The starting design is an 82-residue minibinder modelled against an N-acetyltransferase domain-containing protein from Bacteria, a family whose members typically transfer an acetyl group from acetyl-CoA. One binder helix lies against the target, a second helix supports it from the side, and a loop near the C-terminus reaches the target's strands. All structures and outcomes described here are computed, not measured in the laboratory.

Target sequence: MTEIRLRPWAAQDLPLLRAQNTAEMTAHLGGPEAESALLDRHRRYLDTTEPGQMYVVLLDEVAAGGIGYWERQWRGELVYETGWHVLPGFQGRGIASRAAAQVARLAAAEGVHRELHAFPPVTNGASIAVCRKAGFSLRGECDFEYPKGTWIRCEDWWLPLTRAPQGPAGHAS
Starting binder sequence: MSEEEKRTPAYKKARAVYLKVLKKLGFTEEEQERWLENESIMRSILFRRGKFKGKEFEERLEARVELLRDAGYVSSKSASEE

Here is the predicted structure of the unmutated complex.
Amino acid sequence: MTEIRLRPWAAQDLPLLRAQNTAEMTAHLGGPEAESALLDRHRRYLDTTEPGQMYVVLLDEVAAGGIGYWERQWRGELVYETGWHVLPGFQGRGIASRAAAQVARLAAAEGVHRELHAFPPVTNGASIAVCRKAGFSLRGECDFEYPKGTWIRCEDWWLPLTRAPQGPAGHAS
Amino acid sequence: MSEEEKRTPAYKKARAVYLKVLKKLGFTEEEQERWLENESIMRSILFRRGKFKGKEFEERLEARVELLRDAGYVSSKSASEE
């Protein structure tokens, strides 16, 4: 049985961003980013002073992609957003949906925000399927700005992260 | 946020610094109230208080509030309840 593991993003992981930055893997997002943008992204992935965490997805200890969660301003609130990239040689194995389920638990454990969202473009059937498999609920279509100045038609897929109430006295359950 | 959470020293201290920052940045009284009452931003601020203390916390909070304002946080488009 193959096992996935999420390892916190580290300084050594910049090459994974380069590997993900191909025309094929960025086709739904406006194409590859410039090197300076990748360096800026890498710096953000290493920053632990804000809610959220980026991870390398390992399949049997081999880097298969990246996933994480971070703050996003959405409709008057701050929420968690998640996103992933699975390298072509690892696609079609359920890696993204299993990783997204783990991210949902990690975001819930951090507990800063009450919702986790993903915003796949309407044209990205693979990512939409990942959202469904990972147990996200479709809220509806939306317009999403990415990159800055460019608007993409997306679907808003979300999960609640709020635990059921424990009772007024805080008793052990 | 629960009334119990609002009574904690951590919440009260963070809120006081946040109000100071909002006033310094020229937020109107209506804007101050709306931002202070937003639970999601308050939780984000409390997270940062756990990472930074004192003057560094205040300086970083000021930069963060400016960033959120510039991105249109709680604008009429983002806050349908307005």

In the starting model, helix 4 carries most of the interface. Binder Phe47 packs on target Glu50, Pro51, Glu110 and Val112, and binder Arg48 forms salt bridges with target Glu50 and Glu71. Binder Glu39 pairs with target Arg114, Ser40 hydrogen-bonds to target Glu77, and Ile41 packs on target Leu78. From helix 5, binder Arg64 also reaches target Glu71, while Tyr73 in the following loop packs on target Gln73, Gly76, Glu77 and Leu78. This design is the first reference.

Note re R48Y/L68F/A71L: this triple mutant is predicted to weaken affinity for the target by a large margin, so the reference stands. Arg48 is the main contact lost, since it holds salt bridges to target Glu50 and Glu71; Leu68 and Ala71 only graze the strand residues near target Gln73. The mutant's placement is too uncertain for its new contacts to be read. Tyrosine carries no positive charge to answer the two glutamates, which may contribute, but the three mutations are not separated.

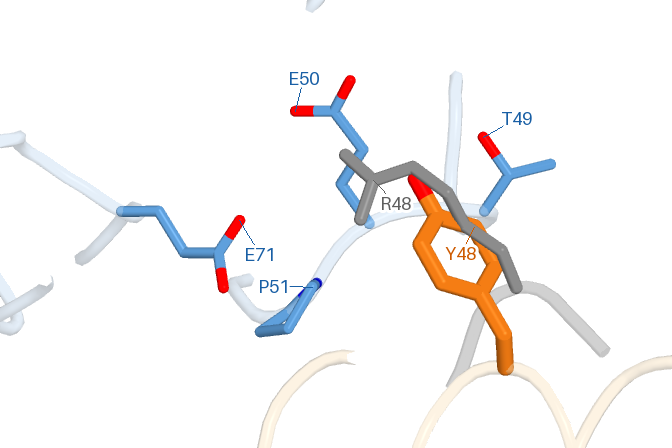
Close-up of R48Y, with the old side chain gray, the new one orange, and target Thr49, Glu50, Pro51 and Glu71 blue. In every panel, a dashed line is a polar contact in that particular model; the text follows the consensus of the predictions, so the two can differ.

Seemingly, the N38D/E39Y/R64I mutant's predicted affinity for the target is far lower than that of the reference, which is kept. In the reference, the Asn38 side chain hydrogen-bonds to the backbone of target Gly76, Glu39 pairs with target Arg114, and Arg64 pairs with target Glu71. No reliable pose replaces these contacts. Two of the mutations remove a charge that faces its opposite on the target, a plausible cause, although the share of each mutation is unknown.

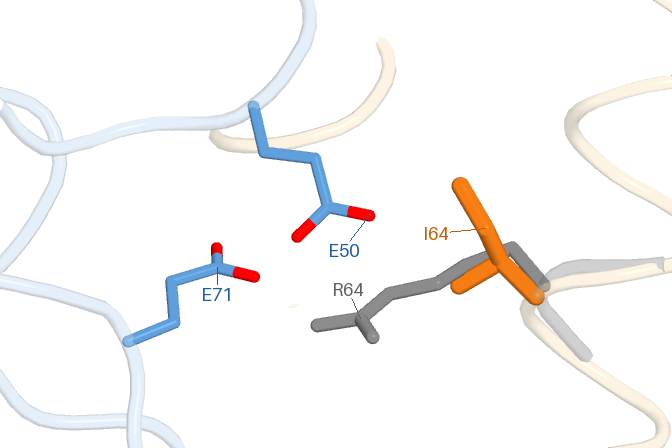
Close-up of R64I, with the variant laid onto the earlier design's pose and target Glu50 and Glu71 shown.

As a variant of the reference, the N38M/I41A/F47K mutant is predicted to be a much weaker binder of the target, and it is not carried forward. Asn38 hydrogen-bonds to the backbone of target Gly76, Ile41 packs on target Leu78, and Phe47 covers target Pro51 and Val112 between Glu50 and Glu110. The model does not settle on a binding position for the mutant. The loss of nonpolar surface at positions 41 and 47 probably matters, but the combination cannot say which change costs most.

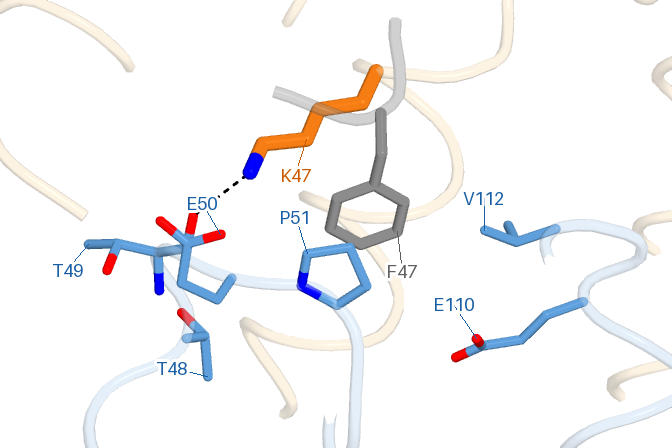
Close-up of F47K, with target Thr48, Thr49, Glu50, Pro51, Glu110 and Val112 shown.

Note re R64P: this single mutation is predicted to weaken affinity for the target greatly, leaving the reference unchanged. Arg64 sits on helix 5, where its side chain forms a salt bridge with target Glu71. Proline cannot form that bridge, and it is also poorly suited to the middle of a helix. Either effect could account for the loss, and with the mutant's pose unresolved the two cannot be told apart.

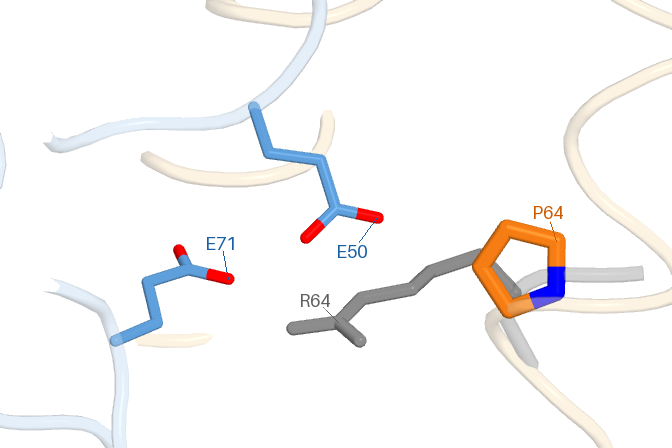
Close-up of R64P, with the variant laid onto the earlier design's pose and target Glu50 and Glu71 shown.

Seemingly, the S44R mutant's predicted affinity for the target is far lower than that of the reference, which remains in place. Ser44 is a small residue on helix 4 that hydrogen-bonds to target Glu71. Arginine has the right charge for a glutamate, so charge alone does not explain the result. Its much greater bulk, placed where a small side chain fits, is the likelier problem, though no trustworthy mutant pose is available to confirm this.

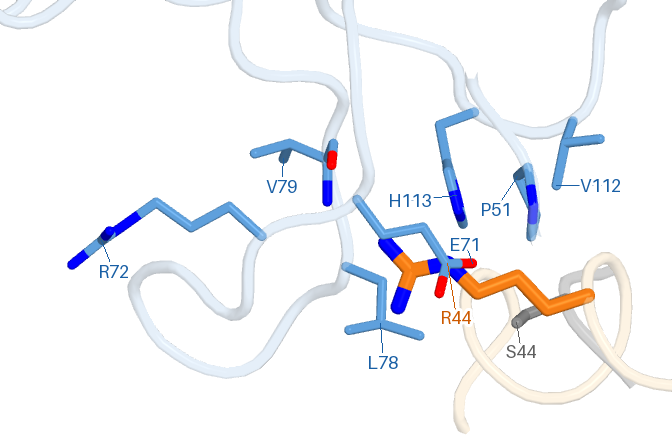
Close-up of S44R, with the variant laid onto the earlier design's pose and target Pro51, Glu71, Arg72, Leu78, Val79, Val112 and His113 shown.

As a variant of the reference, the L68Y mutant is predicted to be a weaker binder of the target, and the mutation is dropped. Leu68, on helix 5, lies at the edge of the interface and makes only slight contact with target Gln73 and Leu78. The new contacts of Tyr68 cannot be assigned. The larger, more polar side chain may be hard to accommodate at this edge, but the original contacts are too slight to explain the drop by themselves.

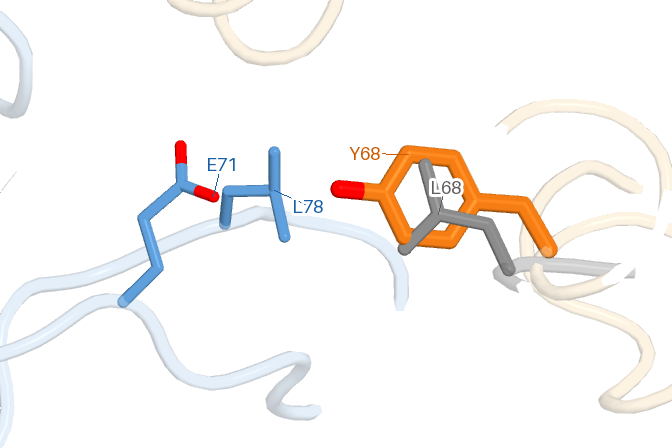
Close-up of L68Y, with target Glu71 and Leu78 shown.

Note re R43E/R60Y/R64Q: this triple mutant is predicted to weaken affinity for the target by a large margin, and the reference is retained. Arg43 on helix 4 packs on target Val112 despite lying near the like-charged target Arg114. On helix 5, Arg60 merely brushes target Thr49, and Arg64 pairs with target Glu71. Glutamate at 43 might seem to suit Arg114, yet any such gain does not rescue the mutant. Losing the charge at position 64 may contribute; the model offers no dependable new contacts to test this.

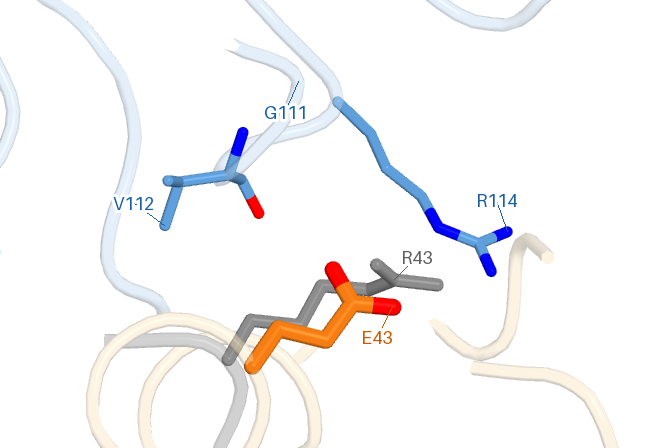
Close-up of R43E, with the variant laid onto the earlier design's pose and target Gly111, Val112 and Arg114 shown.

Seemingly, the I41V mutant's predicted affinity for the target is about the same as that of the reference, which is kept. Ile41, on helix 4, packs on target Leu78, and Val41 does likewise. The two side chains are both branched and nonpolar and differ by a single carbon, so it is reasonable that this contact tolerates the exchange.

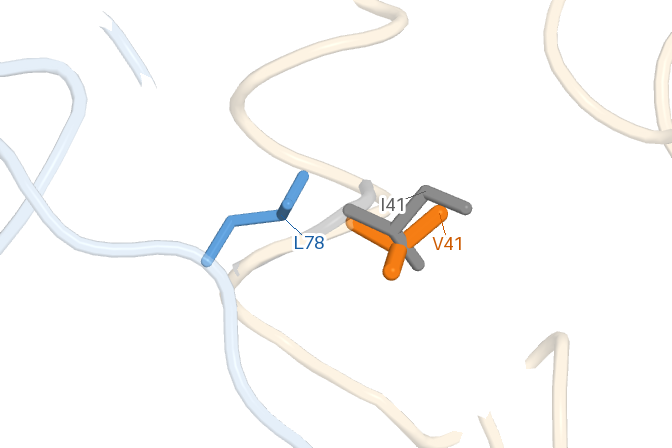
Close-up of I41V, with target Leu78 shown.

As a variant of the reference, the R43V mutant is predicted to be a much weaker binder of the target, so Arg43 stays. This mutation tests position 43 alone. It removes a positive charge close to target Arg114, which might be expected to help, and valine is itself nonpolar enough to lie against target Val112. The likely loss is the reach of the long arginine side chain, but the mutant's pose is unresolved and the known contacts do not fully explain so large an effect.

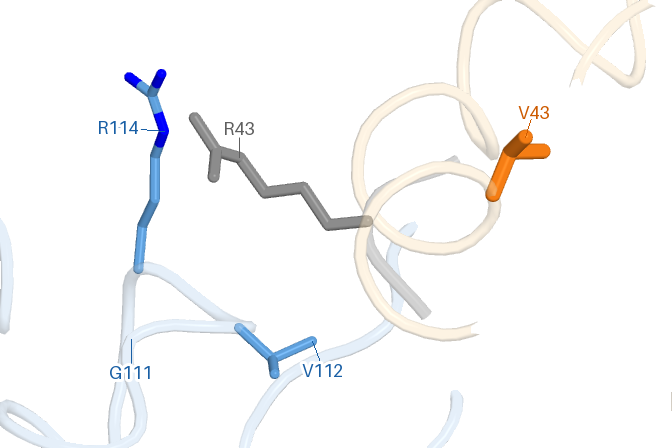
Close-up of R43V, with the variant laid onto the earlier design's pose and target Gly111, Val112 and Arg114 shown.

Note re Y73E: this mutation is predicted to improve affinity for the target by a large margin, and the mutant becomes the new reference. Tyr73, in the loop after helix 5, packs on target Gln73, Gly76, Glu77 and Leu78; Glu73 has no lasting contact with the target. Instead, the whole pose shifts. Binder Phe47 now also packs on target Thr49, the Lys51 side chain hydrogen-bonds to the backbone of target Thr48, and the Leu68 backbone hydrogen-bonds to target Gln73. The benefit therefore seems to come from the new placement, not from glutamate's own contacts.

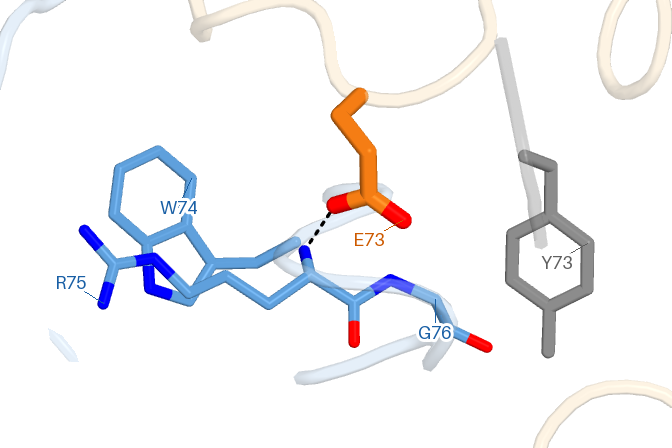
Close-up of Y73E, with the old binder laid onto the new pose and target Trp74, Arg75 and Gly76 shown.

Seemingly, the K51H mutant's predicted affinity for the target is lower than that of the Y73E reference, which is retained. Lys51 lies in the loop after helix 4, packing on target Thr49 and hydrogen-bonding to the backbone of target Thr48. His51 keeps the packing but loses the hydrogen bond, and the pose shifts. The shorter reach of histidine is a plausible reason.

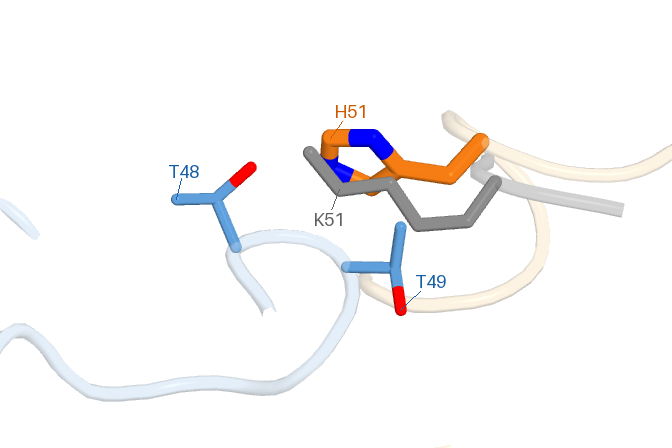
Close-up of K51H, with target Thr48 and Thr49 shown.

As a variant of the reference, the A71G/G72K/S78A mutant is predicted to be a stronger binder of the target, and all three mutations are carried forward alongside Y73E. Gly71 and Lys72 touch target Gln73 as lightly as the residues they replace. Ser78 has no stable contact, whereas Ala78 packs on target Trp70. The pose shifts again: Ser75 also packs on Trp70, Leu68 packs on target Leu78, and the Ser76 backbone hydrogen-bonds to target Arg44, while Phe47 loses its contact with Thr49. A small nonpolar residue plausibly suits the tryptophan surface, but the gain belongs to the set.

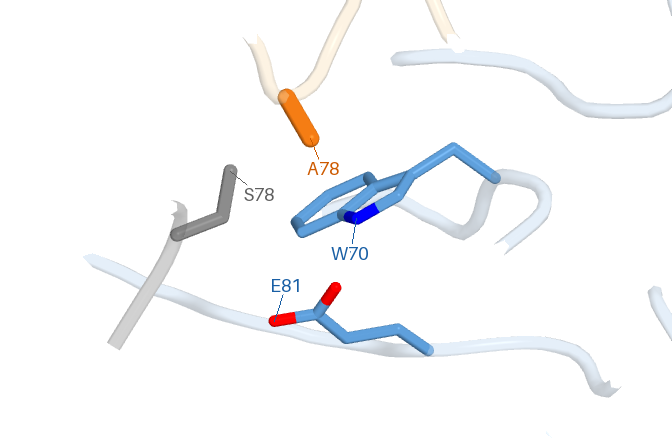
Close-up of S78A, with the old binder laid onto the new pose and target Trp70 and Glu81 shown.

Note re E73Y: this mutation, which restores the original tyrosine, is predicted to improve affinity for the target, and it joins A71G, G72K and S78A in the new reference. Glu73 forms a salt bridge with target Arg72. Tyr73 gives that up but hydrogen-bonds to target Glu50 and Glu71, packs on Glu71, Gln73 and Leu78, and pairs with Gln73 through its backbone. Nearby, Ser75 gains hydrogen bonds to Glu50 and to the backbone of Glu71; Arg64 loses its salt bridge with Glu71. In this pose, an uncharged aromatic residue probably suits the two glutamates better than another acid does.

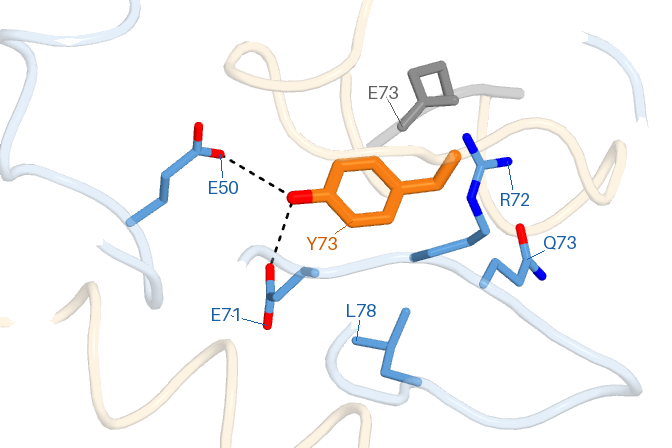
Close-up of E73Y, with target Glu50, Glu71, Arg72, Gln73 and Leu78 shown.

Seemingly, the F47L mutant's predicted affinity for the target is far lower than that of the reference, which keeps Phe47. Leu47 still packs on target Glu50, Pro51, Glu110 and Val112, so its own contacts do not account for the loss. Elsewhere, Tyr73 no longer packs on target Gln73, and Ser80 loses its contacts with target Pro147 and Lys148. The missing aromatic ring may fill this site less well.

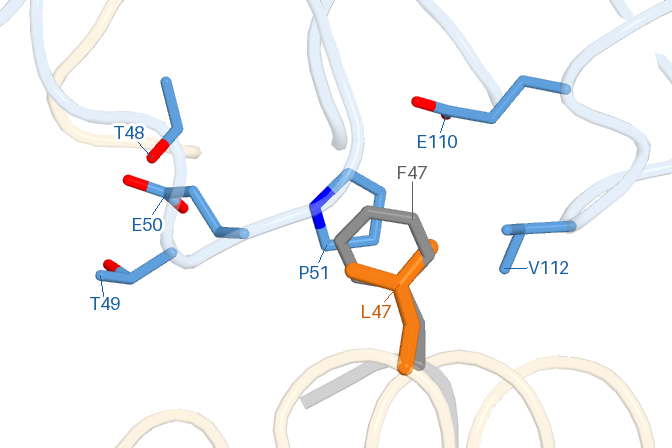
Close-up of F47L, with target Thr48, Thr49, Glu50, Pro51, Glu110 and Val112 shown.

As a variant of the reference, the F47I mutant is predicted to be a weaker binder of the target, and the mutation is not kept. Ile47 packs on target Pro51 and Val112 but no longer on Glu50 or Glu110. Contacts also disappear between Arg48 and Glu50, Tyr73 and Gln73, and Ser76 and target Arg44. The loss again fits a site that favors an aromatic ring, although the contacts do not show why isoleucine falls less far than leucine.

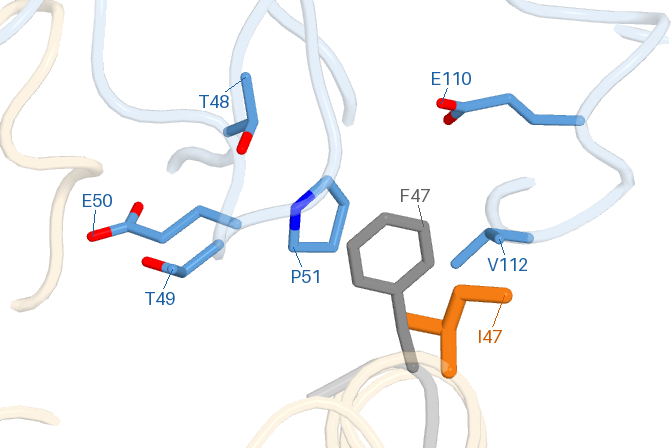
Close-up of F47I, with target Thr48, Thr49, Glu50, Pro51, Glu110 and Val112 shown.

The best design overall is therefore the E73Y mutant. It differs from the starting design only by A71G, G72K and S78A, and its predicted affinity is far higher.

Final binder sequence: MSEEEKRTPAYKKARAVYLKVLKKLGFTEEEQERWLENESIMRSILFRRGKFKGKEFEERLEARVELLRDGKYVSSKAASEE

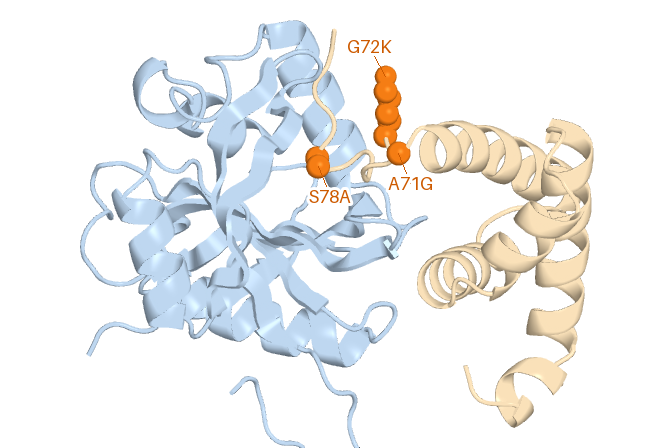
The whole final complex, with the target pale blue, the binder pale orange, and side chains that differ from the start as orange spheres.

Taken together, the predictions favor a binder whose helix 4 sets an aromatic residue at 47 against target Pro51 and Val112; leucine and isoleucine both fall short there. Position 41 needs a branched nonpolar side chain for target Leu78, and isoleucine or valine serves. Position 44 favors a small polar residue beside target Glu71, not a bulky one. Arginine is favored at 43, even near target Arg114, for reasons the contacts leave partly open. Arginine at 48 suits target Glu50 and Glu71, though its replacement was tried only in company.

Around the helix, leucine at 68 is preferred to tyrosine, and lysine at 51 to histidine, although the final model keeps only lysine's packing on Thr49. Arg64 matters in the starting context, but it has no target contact in the final model, so its later importance is uncertain. The C-terminal loop does best when it runs along the target's strands: tyrosine at 73 near Glu50 and Glu71, small residues at 75 and 78 against Trp70. The value of position 73 depends on the pose, since glutamate helps before the loop changes and tyrosine after them. The predictions advise against trading away charges that face target Glu50 and Glu71, crowding position 44, or judging a loop mutation by its own contacts alone.